Student: What is the target, and where is the site?

Tutor: It is the bacterial protein TnpV. The site is mostly helical, with a hydrophobic patch flanked by charged side chains.

Student: The target sequence is: MELTYTKCGDYLIPDLVLSDNKEYHIGKYGRLRRAYLKEHRPILYTDLIVTEKLFSHLEKIDTACRERLEIIENAMMQQEGVTEALKAADQMAWVRSMNSIHNRAEEVVLAELVYC

The starting minibinder is: DKFFRVKTEGLAVYVDVDDDGTVNVYYRKLKPKVSKKDFAEVYSRLVKLFDKYLSEKERREAKRKVLEAFKEILQ

Computed backbone of the complex, before any changes:
């Protein structure tokens, strides 16, 4: 992140420039949350911007989604018998099951934490 | 996506530029009356950032939207 500064009374205030969100650790879910807020929650989006809380919110959402996804995926793997033994016995069945689990868990995470 | 913030004693302005070139401008008055000095300082600093980081098409749209925001504030 390249920071410039502007003097405002007795303070130096950095002028913030963000390109592709490289200056914050915002991944897939944070980007989806931002797009959702801009389109479907414009009042909240504006409030997050002008209170200078947008990017911390997006980081929190991204972290929460990743943590929640792991929990749900692990539970589905256990419930559906998707184990290292299955992988050794039938790698293609394991791959199909893991892809299905990820997609279903992700839908839950998005509904709970991103599209609300 | 590019995001800019310029803040003076009387005015904070935020500019959001999407990958498709869509520009949105947001602002918060920090004093009940925003001075001519505040407007001039915000505009000057934003234009310098736009010149450095935006394409010509994005820059024209961003300048236009910032001036629209100033007009709203002055109502």
């Amino acid at each position: 992140m390249e920071l410039t500064y502007t003097k405002c009374g007795d303070y130096l205030i950095p002028d913030l420039v963000l390109s592709d969100n490289k200056e914050y650790h915002i991944g897939k879910y944070g980007r989806l949350r931002r797009a959702y807020l801009k389109e479907h929650r414009p009042i909240l989006y504006t409030d997050l911007i002008v209170t200078e809380k947008l990017f911390s919110h997006l980081e929190k959402i991204d972290t929460a989604c990743r943590e929640r996804l792991e929990i749900i995926e692990n539970a589905m793997m256990q419930q559906e018998g998707v184990t290292e033994a299955l992988k050794a016995a039938d790698q293609m069945a394991w791959v199909r099951s893991m892809n299905s689990i990820h997609n279903r868990a992700e839908e839950v995470v998005l509904a709970e934490l991103v599209y609300c | 996506d590019k995001f800019f913030r310029v803040k003076t004693e009387g005015l904070a302005v935020y500019v959001d530029v999407d990958d498709d070139g869509t520009v949105n401008v947001y602002y918060r008055k920090l004093k009940p009356k925003v001075s001519k000095k505040d407007f001039a300082e915000v505009y000057s600093r934003l234009v310098k950032l736009f010149d450095k980081y935006l394409s010509e098409k994005e820059r024209r749209e961003a300048k236009r939207k910032v001036l629209e925001a100033f007009k709203e504030i002055l109502q």

How are changes judged?

Tutor: Each candidate is compared with the incumbent, the best design so far. Both the structures and the shifts in binding come from computation, not measurement.

Student: Take glutamate in place of the binder's Tyr14, which touches the target's Ile49, Val50 and Glu52, and asparagine in place of Arg45, which bonds to the target's Thr6 and Asp15. Does predicted binding go down?

Tutor: Yes, predicted binding drops sharply, and no reliable pose emerges. Glutamate may suit neither the hydrophobic pair nor the acidic Glu52, though losing Arg45 could also matter.

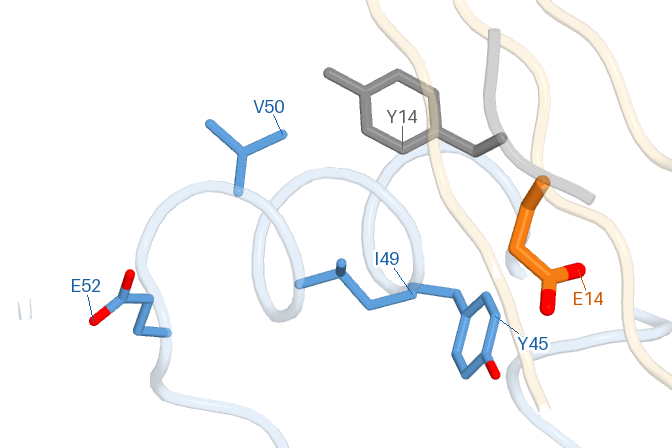
Glutamate in place of Tyr14 near the target's Ile49, Val50 and Glu52, with the old side chain gray, the new orange and target residues blue. In every panel, a dashed line is a polar contact in that particular model; some don't hold up in repeat predictions, and the text doesn't count them.

Student: Consider tyrosine in place of Asp1, which grazes the target's Leu18, Ser19 and Arg34, and glutamate in place of Asp16, which bonds to its Arg34, Lys38 and Tyr45. Is weaker binding predicted?

Tutor: No, better binding is predicted, and this becomes the incumbent. Tyr1 rests on Arg34, while Glu16 keeps those bonds and also lies against Lys38 and Tyr45. The added packing may help, although the binder shifts and its Arg28 and Arg45 lose bonds.

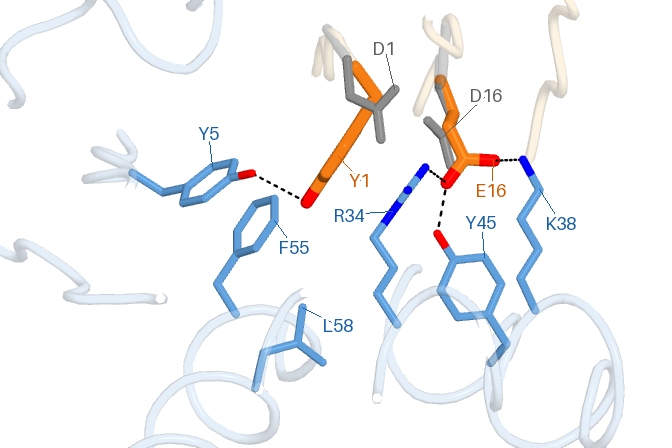
Tyrosine in place of Asp1 and glutamate in place of Asp16, by the target's Arg34, Lys38 and Tyr45.

Student: What about aspartate in place of Tyr1, which rests on the target's Arg34, and methionine in place of Arg5, which bonds to its Gly9 backbone and Glu52? Does that outperform the incumbent?

Tutor: No, they are predicted to perform alike, so the incumbent stays. Met5 touches the target's Leu16 and Glu52, and new backbone hydrogen bonds to its Leu16 and Leu18 may offset the losses.

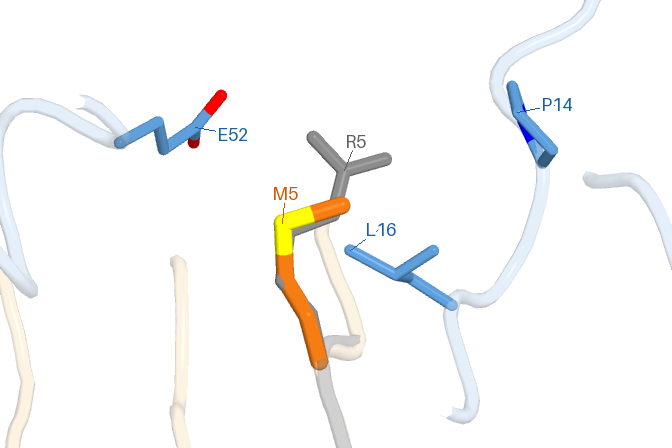
Methionine in place of Arg5, by the target's Pro14, Leu16 and Glu52.

Student: What is histidine in place of that same Arg5 likely to do, with glutamate in place of Asp18, which pairs with the target's Arg34 and Lys38?

Tutor: Likely nothing much, by prediction. His5 hydrogen-bonds to Glu52 and Glu18 keeps both salt bridges, so the substitutes seem to do similar jobs.

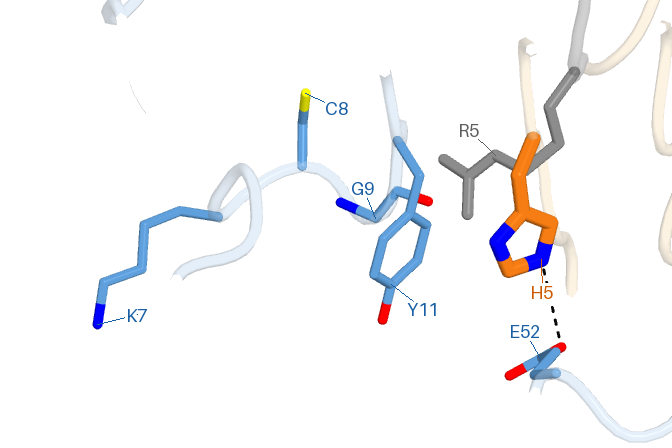
Histidine in place of Arg5, near the target's Gly9 and Glu52.

Student: If I put arginine in place of that Asp18, and lysine in place of Tyr53, which leans on the target's Leu12, does modelled binding fall?

Tutor: Yes, steeply in the model, leaving no trustworthy pose. Arg18 would face two positive charges, a plausible penalty, but the lost ring may contribute.

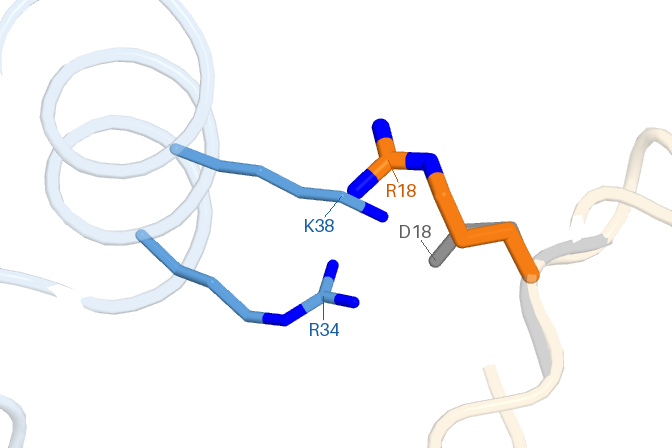
Arginine in place of Asp18, laid onto the earlier pose by the target's Arg34 and Lys38.

Student: With lysine in place of Tyr1, on the target's Arg34, and serine in place of Tyr53, on its Leu12, would one expect poorer binding?

Tutor: Yes, far poorer binding is expected, with the pose uncertain. Repulsion from Arg34, lost packing on Leu12, or both could be responsible.

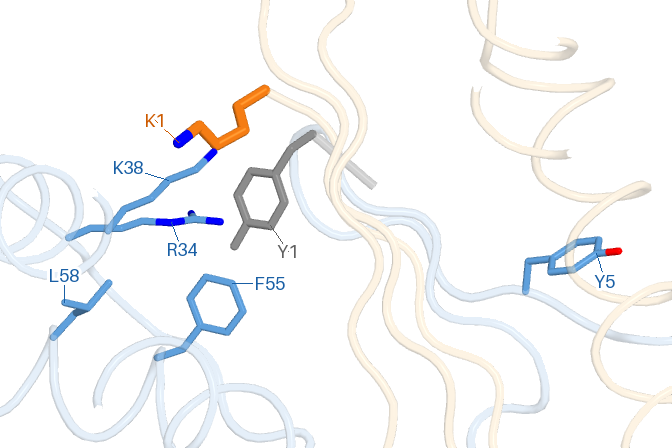
Lysine in place of Tyr1, near the target's Arg34, Lys38 and Phe55.

Student: Take asparagine in place of Val6, which touches the target's Asp10, and glutamine in place of Glu16, bonded to its Arg34, Lys38 and Tyr45. Does this beat the incumbent?

Tutor: No, it badly underperforms in the prediction and finds no convincing pose. Glutamine cannot form salt bridges, and asparagine might also weaken the binder's first strand.

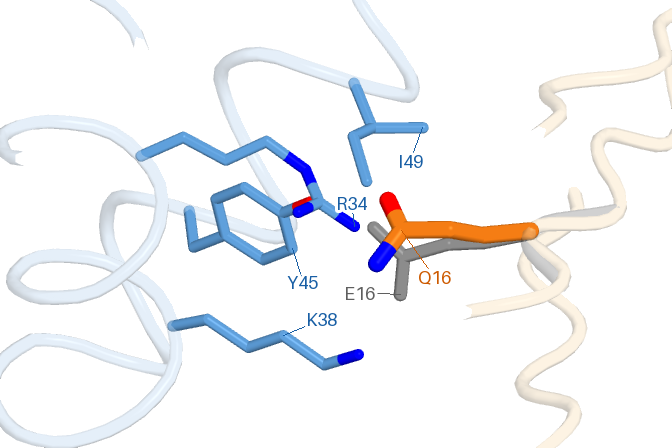
Glutamine in place of Glu16, laid onto the earlier pose by the target's Arg34, Lys38 and Tyr45.

Student: What should come of valine in place of Tyr26, which covers the target's Thr46 and Ile49, plus serine in place of Tyr53, on its Leu12?

Tutor: Greatly diminished binding is predicted, without a dependable pose. Two large rings give way to small side chains, presumably leaving too little packing.

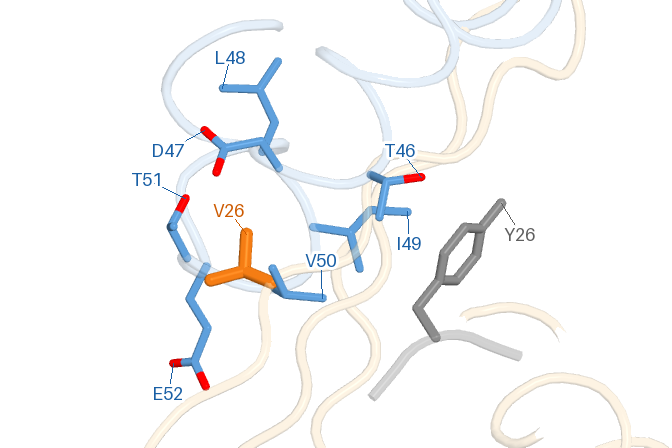
Valine in place of Tyr26, laid onto the earlier pose by the target's Thr46 and Ile49.

Student: Suppose I pair serine in place of Tyr53 with glutamine in place of Tyr14, which covers the target's Ile49, Val50 and Glu52 and hydrogen-bonds to the last two. Does computed binding go down?

Tutor: Yes, computed binding plunges, and the pose is unresolved. Glutamine probably covers the patch poorly, but Ser53 recurs in these large drops and could be the cause.

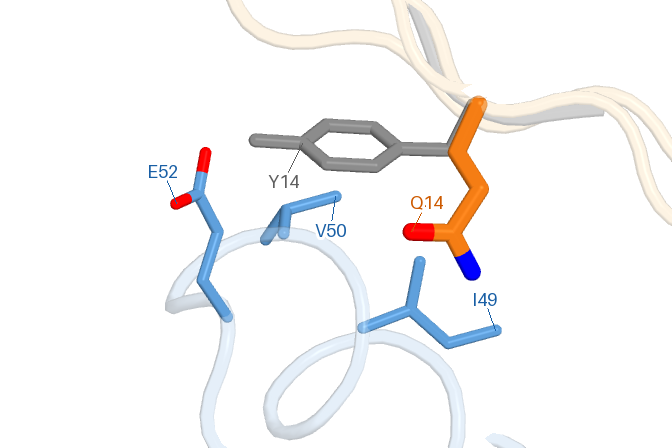
Glutamine in place of Tyr14, laid onto the earlier pose by the target's Ile49, Val50 and Glu52.

Student: Is weaker binding expected from arginine in place of Tyr1, on the target's Arg34, and phenylalanine in place of Tyr27, which only brushes its Val50?

Tutor: Yes, weaker binding is predicted. Phe27 still only brushes Val50, whereas Arg1 sits near the positive Arg34 and Lys38, and the binder's Asp18 loses its bridge to Arg34. Repulsion seems the likelier cause.

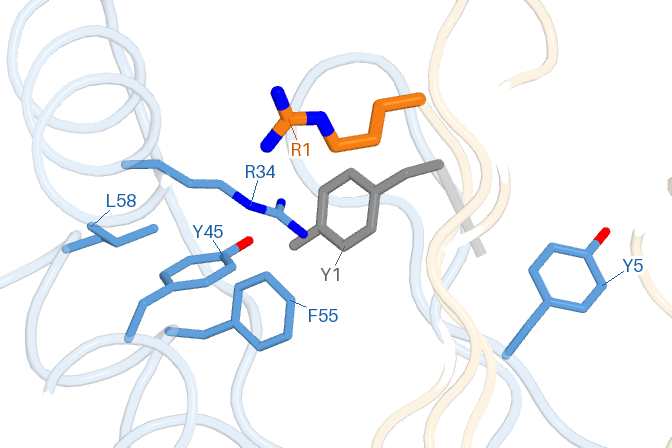
Arginine in place of Tyr1, near the target's Arg34 and Phe55.

Student: Does the incumbent get beaten by leucine in place of Arg5, partner of the target's Gly9 and Glu52, with valine in place of Tyr26, over its Thr46 and Ile49?

Tutor: No, modelled binding is far worse. Leu5 touches the target's Tyr5 instead, and Val26 reaches only Ile49. Since earlier candidates tolerate losing Arg5, the missing ring is suspect, though neither change is isolated.

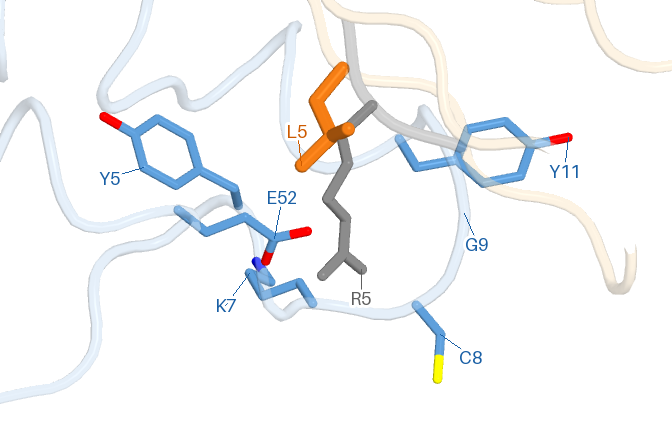
Leucine in place of Arg5, near the target's Tyr5 and Glu52.

Student: What is lysine in place of Tyr14, over the target's Ile49, Val50 and Glu52, likely to do alongside lysine in place of Leu49, which touches its Asp10?

Tutor: Diminish predicted binding severely, with no credible pose. Both lysines could find acidic partners, but that apparently cannot make up for lost packing.

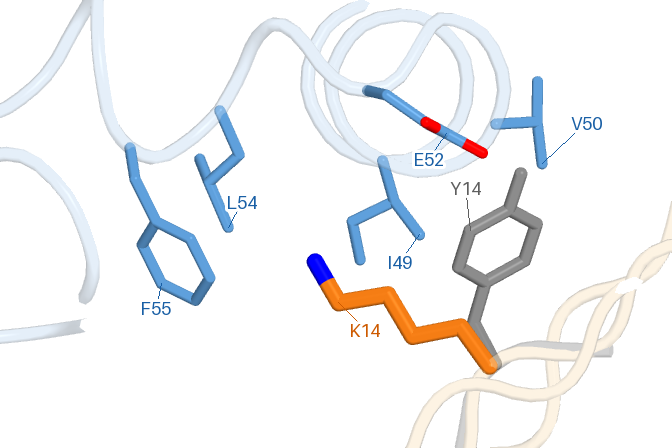
Lysine in place of Tyr14, laid onto the earlier pose by the target's Ile49, Val50 and Glu52.

Student: If I introduce phenylalanine in place of that Tyr14, and glutamine in place of Arg5, bonded to the target's Gly9 and Glu52, does predicted binding drop?

Tutor: No, it is predicted to rise, and both changes carry forward. Phe14 keeps the packing, Gln5 hydrogen-bonds to Glu52, and the binder's Arg28 regains its bond to the target's Val50 backbone. The ring at 14 seems to matter more than its hydroxyl.

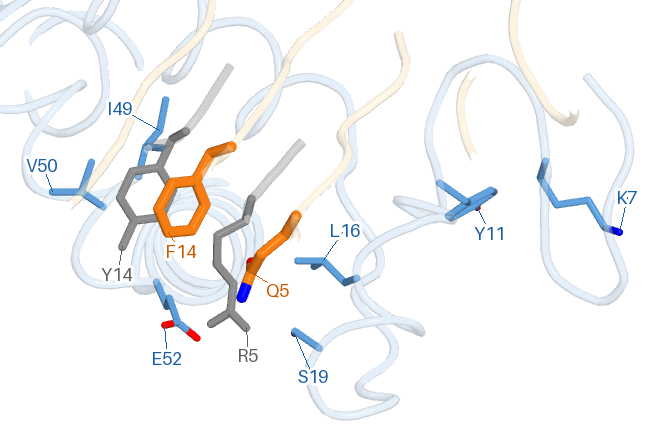
Glutamine in place of Arg5 and phenylalanine in place of Tyr14, by the target's Ile49, Val50 and Glu52.

Student: Take aspartate in place of Glu16, bonded to the target's Arg34, Lys38 and Tyr45, and glutamine in place of Arg28, which holds its Val50. Should one expect worse binding?

Tutor: Yes, much worse is expected. Asp16 loses the Arg34 bridge and the packing on Tyr45, while Gln28 scarcely reaches Val50. Either shortening could be to blame.

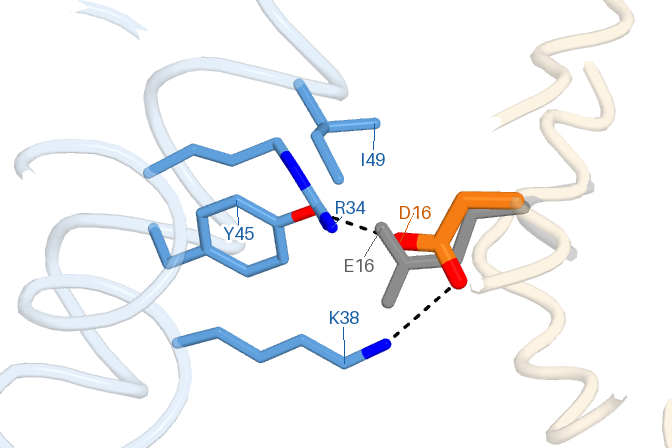
Aspartate in place of Glu16, by the target's Arg34, Lys38 and Tyr45.

Student: Does asparagine in place of Gln5, on the target's Glu52, with phenylalanine in place of Tyr27, barely at its Val50, outperform the incumbent?

Tutor: No, predicted binding is comparable, so neither is kept. Asn5 retains the hydrogen bond and Phe27 remains peripheral, which may explain the tie.

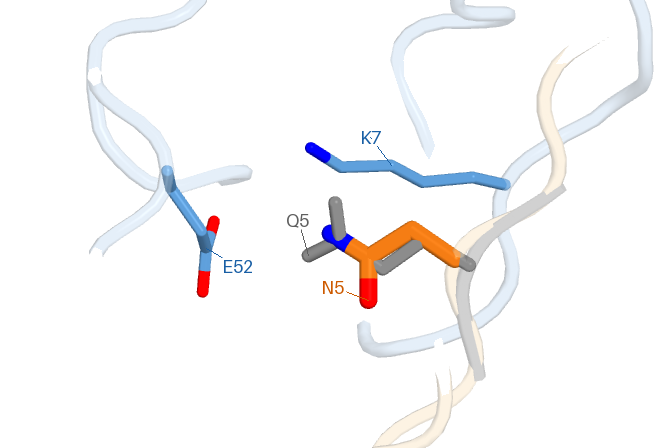
Asparagine in place of Gln5, near the target's Lys7 and Glu52.

Student: What is the likely effect of glutamate in place of Asp18, paired with the target's Arg34 and Lys38, and aspartate in place of Asn24, which grazes that Lys38?

Tutor: Enhanced binding, by prediction, making this the incumbent. Glu18 keeps both bridges and Asp24 adds one to Lys38. The extra charge plausibly helps, though it is not tested alone.

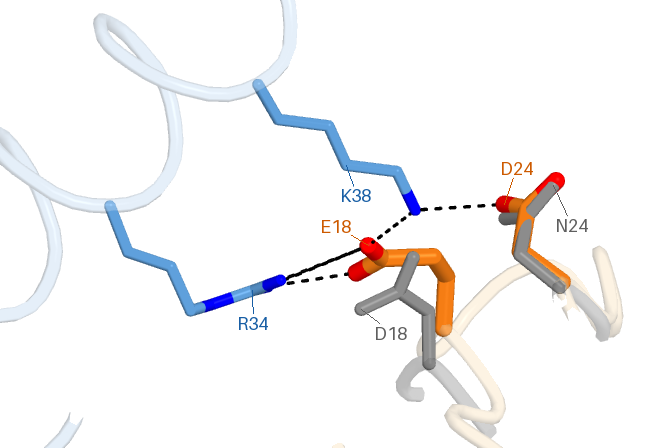
Glutamate in place of Asp18 and aspartate in place of Asn24, by the target's Arg34 and Lys38.

Student: With lysine in place of Glu9 and aspartate in place of Glu41, two binder residues lacking steady target contacts, does modelled binding go down?

Tutor: No, it holds steady in the model, and the incumbent stays. Neither replacement engages the target consistently, which probably explains it.

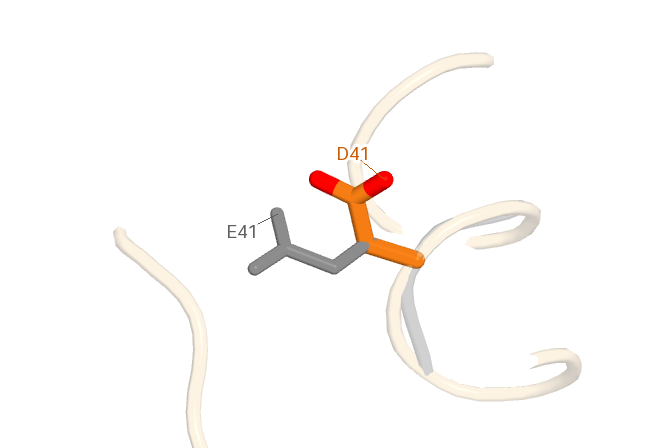
Aspartate in place of Glu41, with no target residue close enough to draw.

Student: Which design is best overall?

Tutor: The one carrying Tyr1, Gln5, Phe14, Glu16, Glu18 and Asp24, predicted to bind far better than the start: YKFFQVKTEGLAVFVEVEDDGTVDVYYRKLKPKVSKKDFAEVYSRLVKLFDKYLSEKERREAKRKVLEAFKEILQ

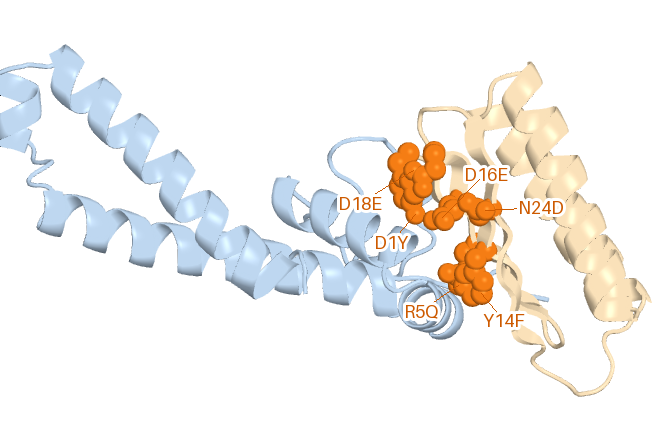
The final complex, with the target pale blue, the binder pale orange and the changed side chains as orange spheres.

Student: So what does this target want?

Tutor: The predictions favor aromatic rings at binder positions 3, 14 and 26, covering the target's patch around Ile49, with Arg28 holding the Val50 backbone. They favor acids at 16, 18 and 24 facing the target's Arg34 and Lys38, with glutamate at 16 also engaging Tyr45. Tyrosine suits position 1, while position 5 accepts several side chains, with glutamine bonding to the target's Glu52 in the best design.

Avoid positive charge at 1 or 18, polar replacements for the ring at 14, shrinking Tyr26 or Arg28, neutralizing Glu16, and replacing Tyr53 with serine or lysine. Because the changes come in pairs, each single-position lesson remains an inference.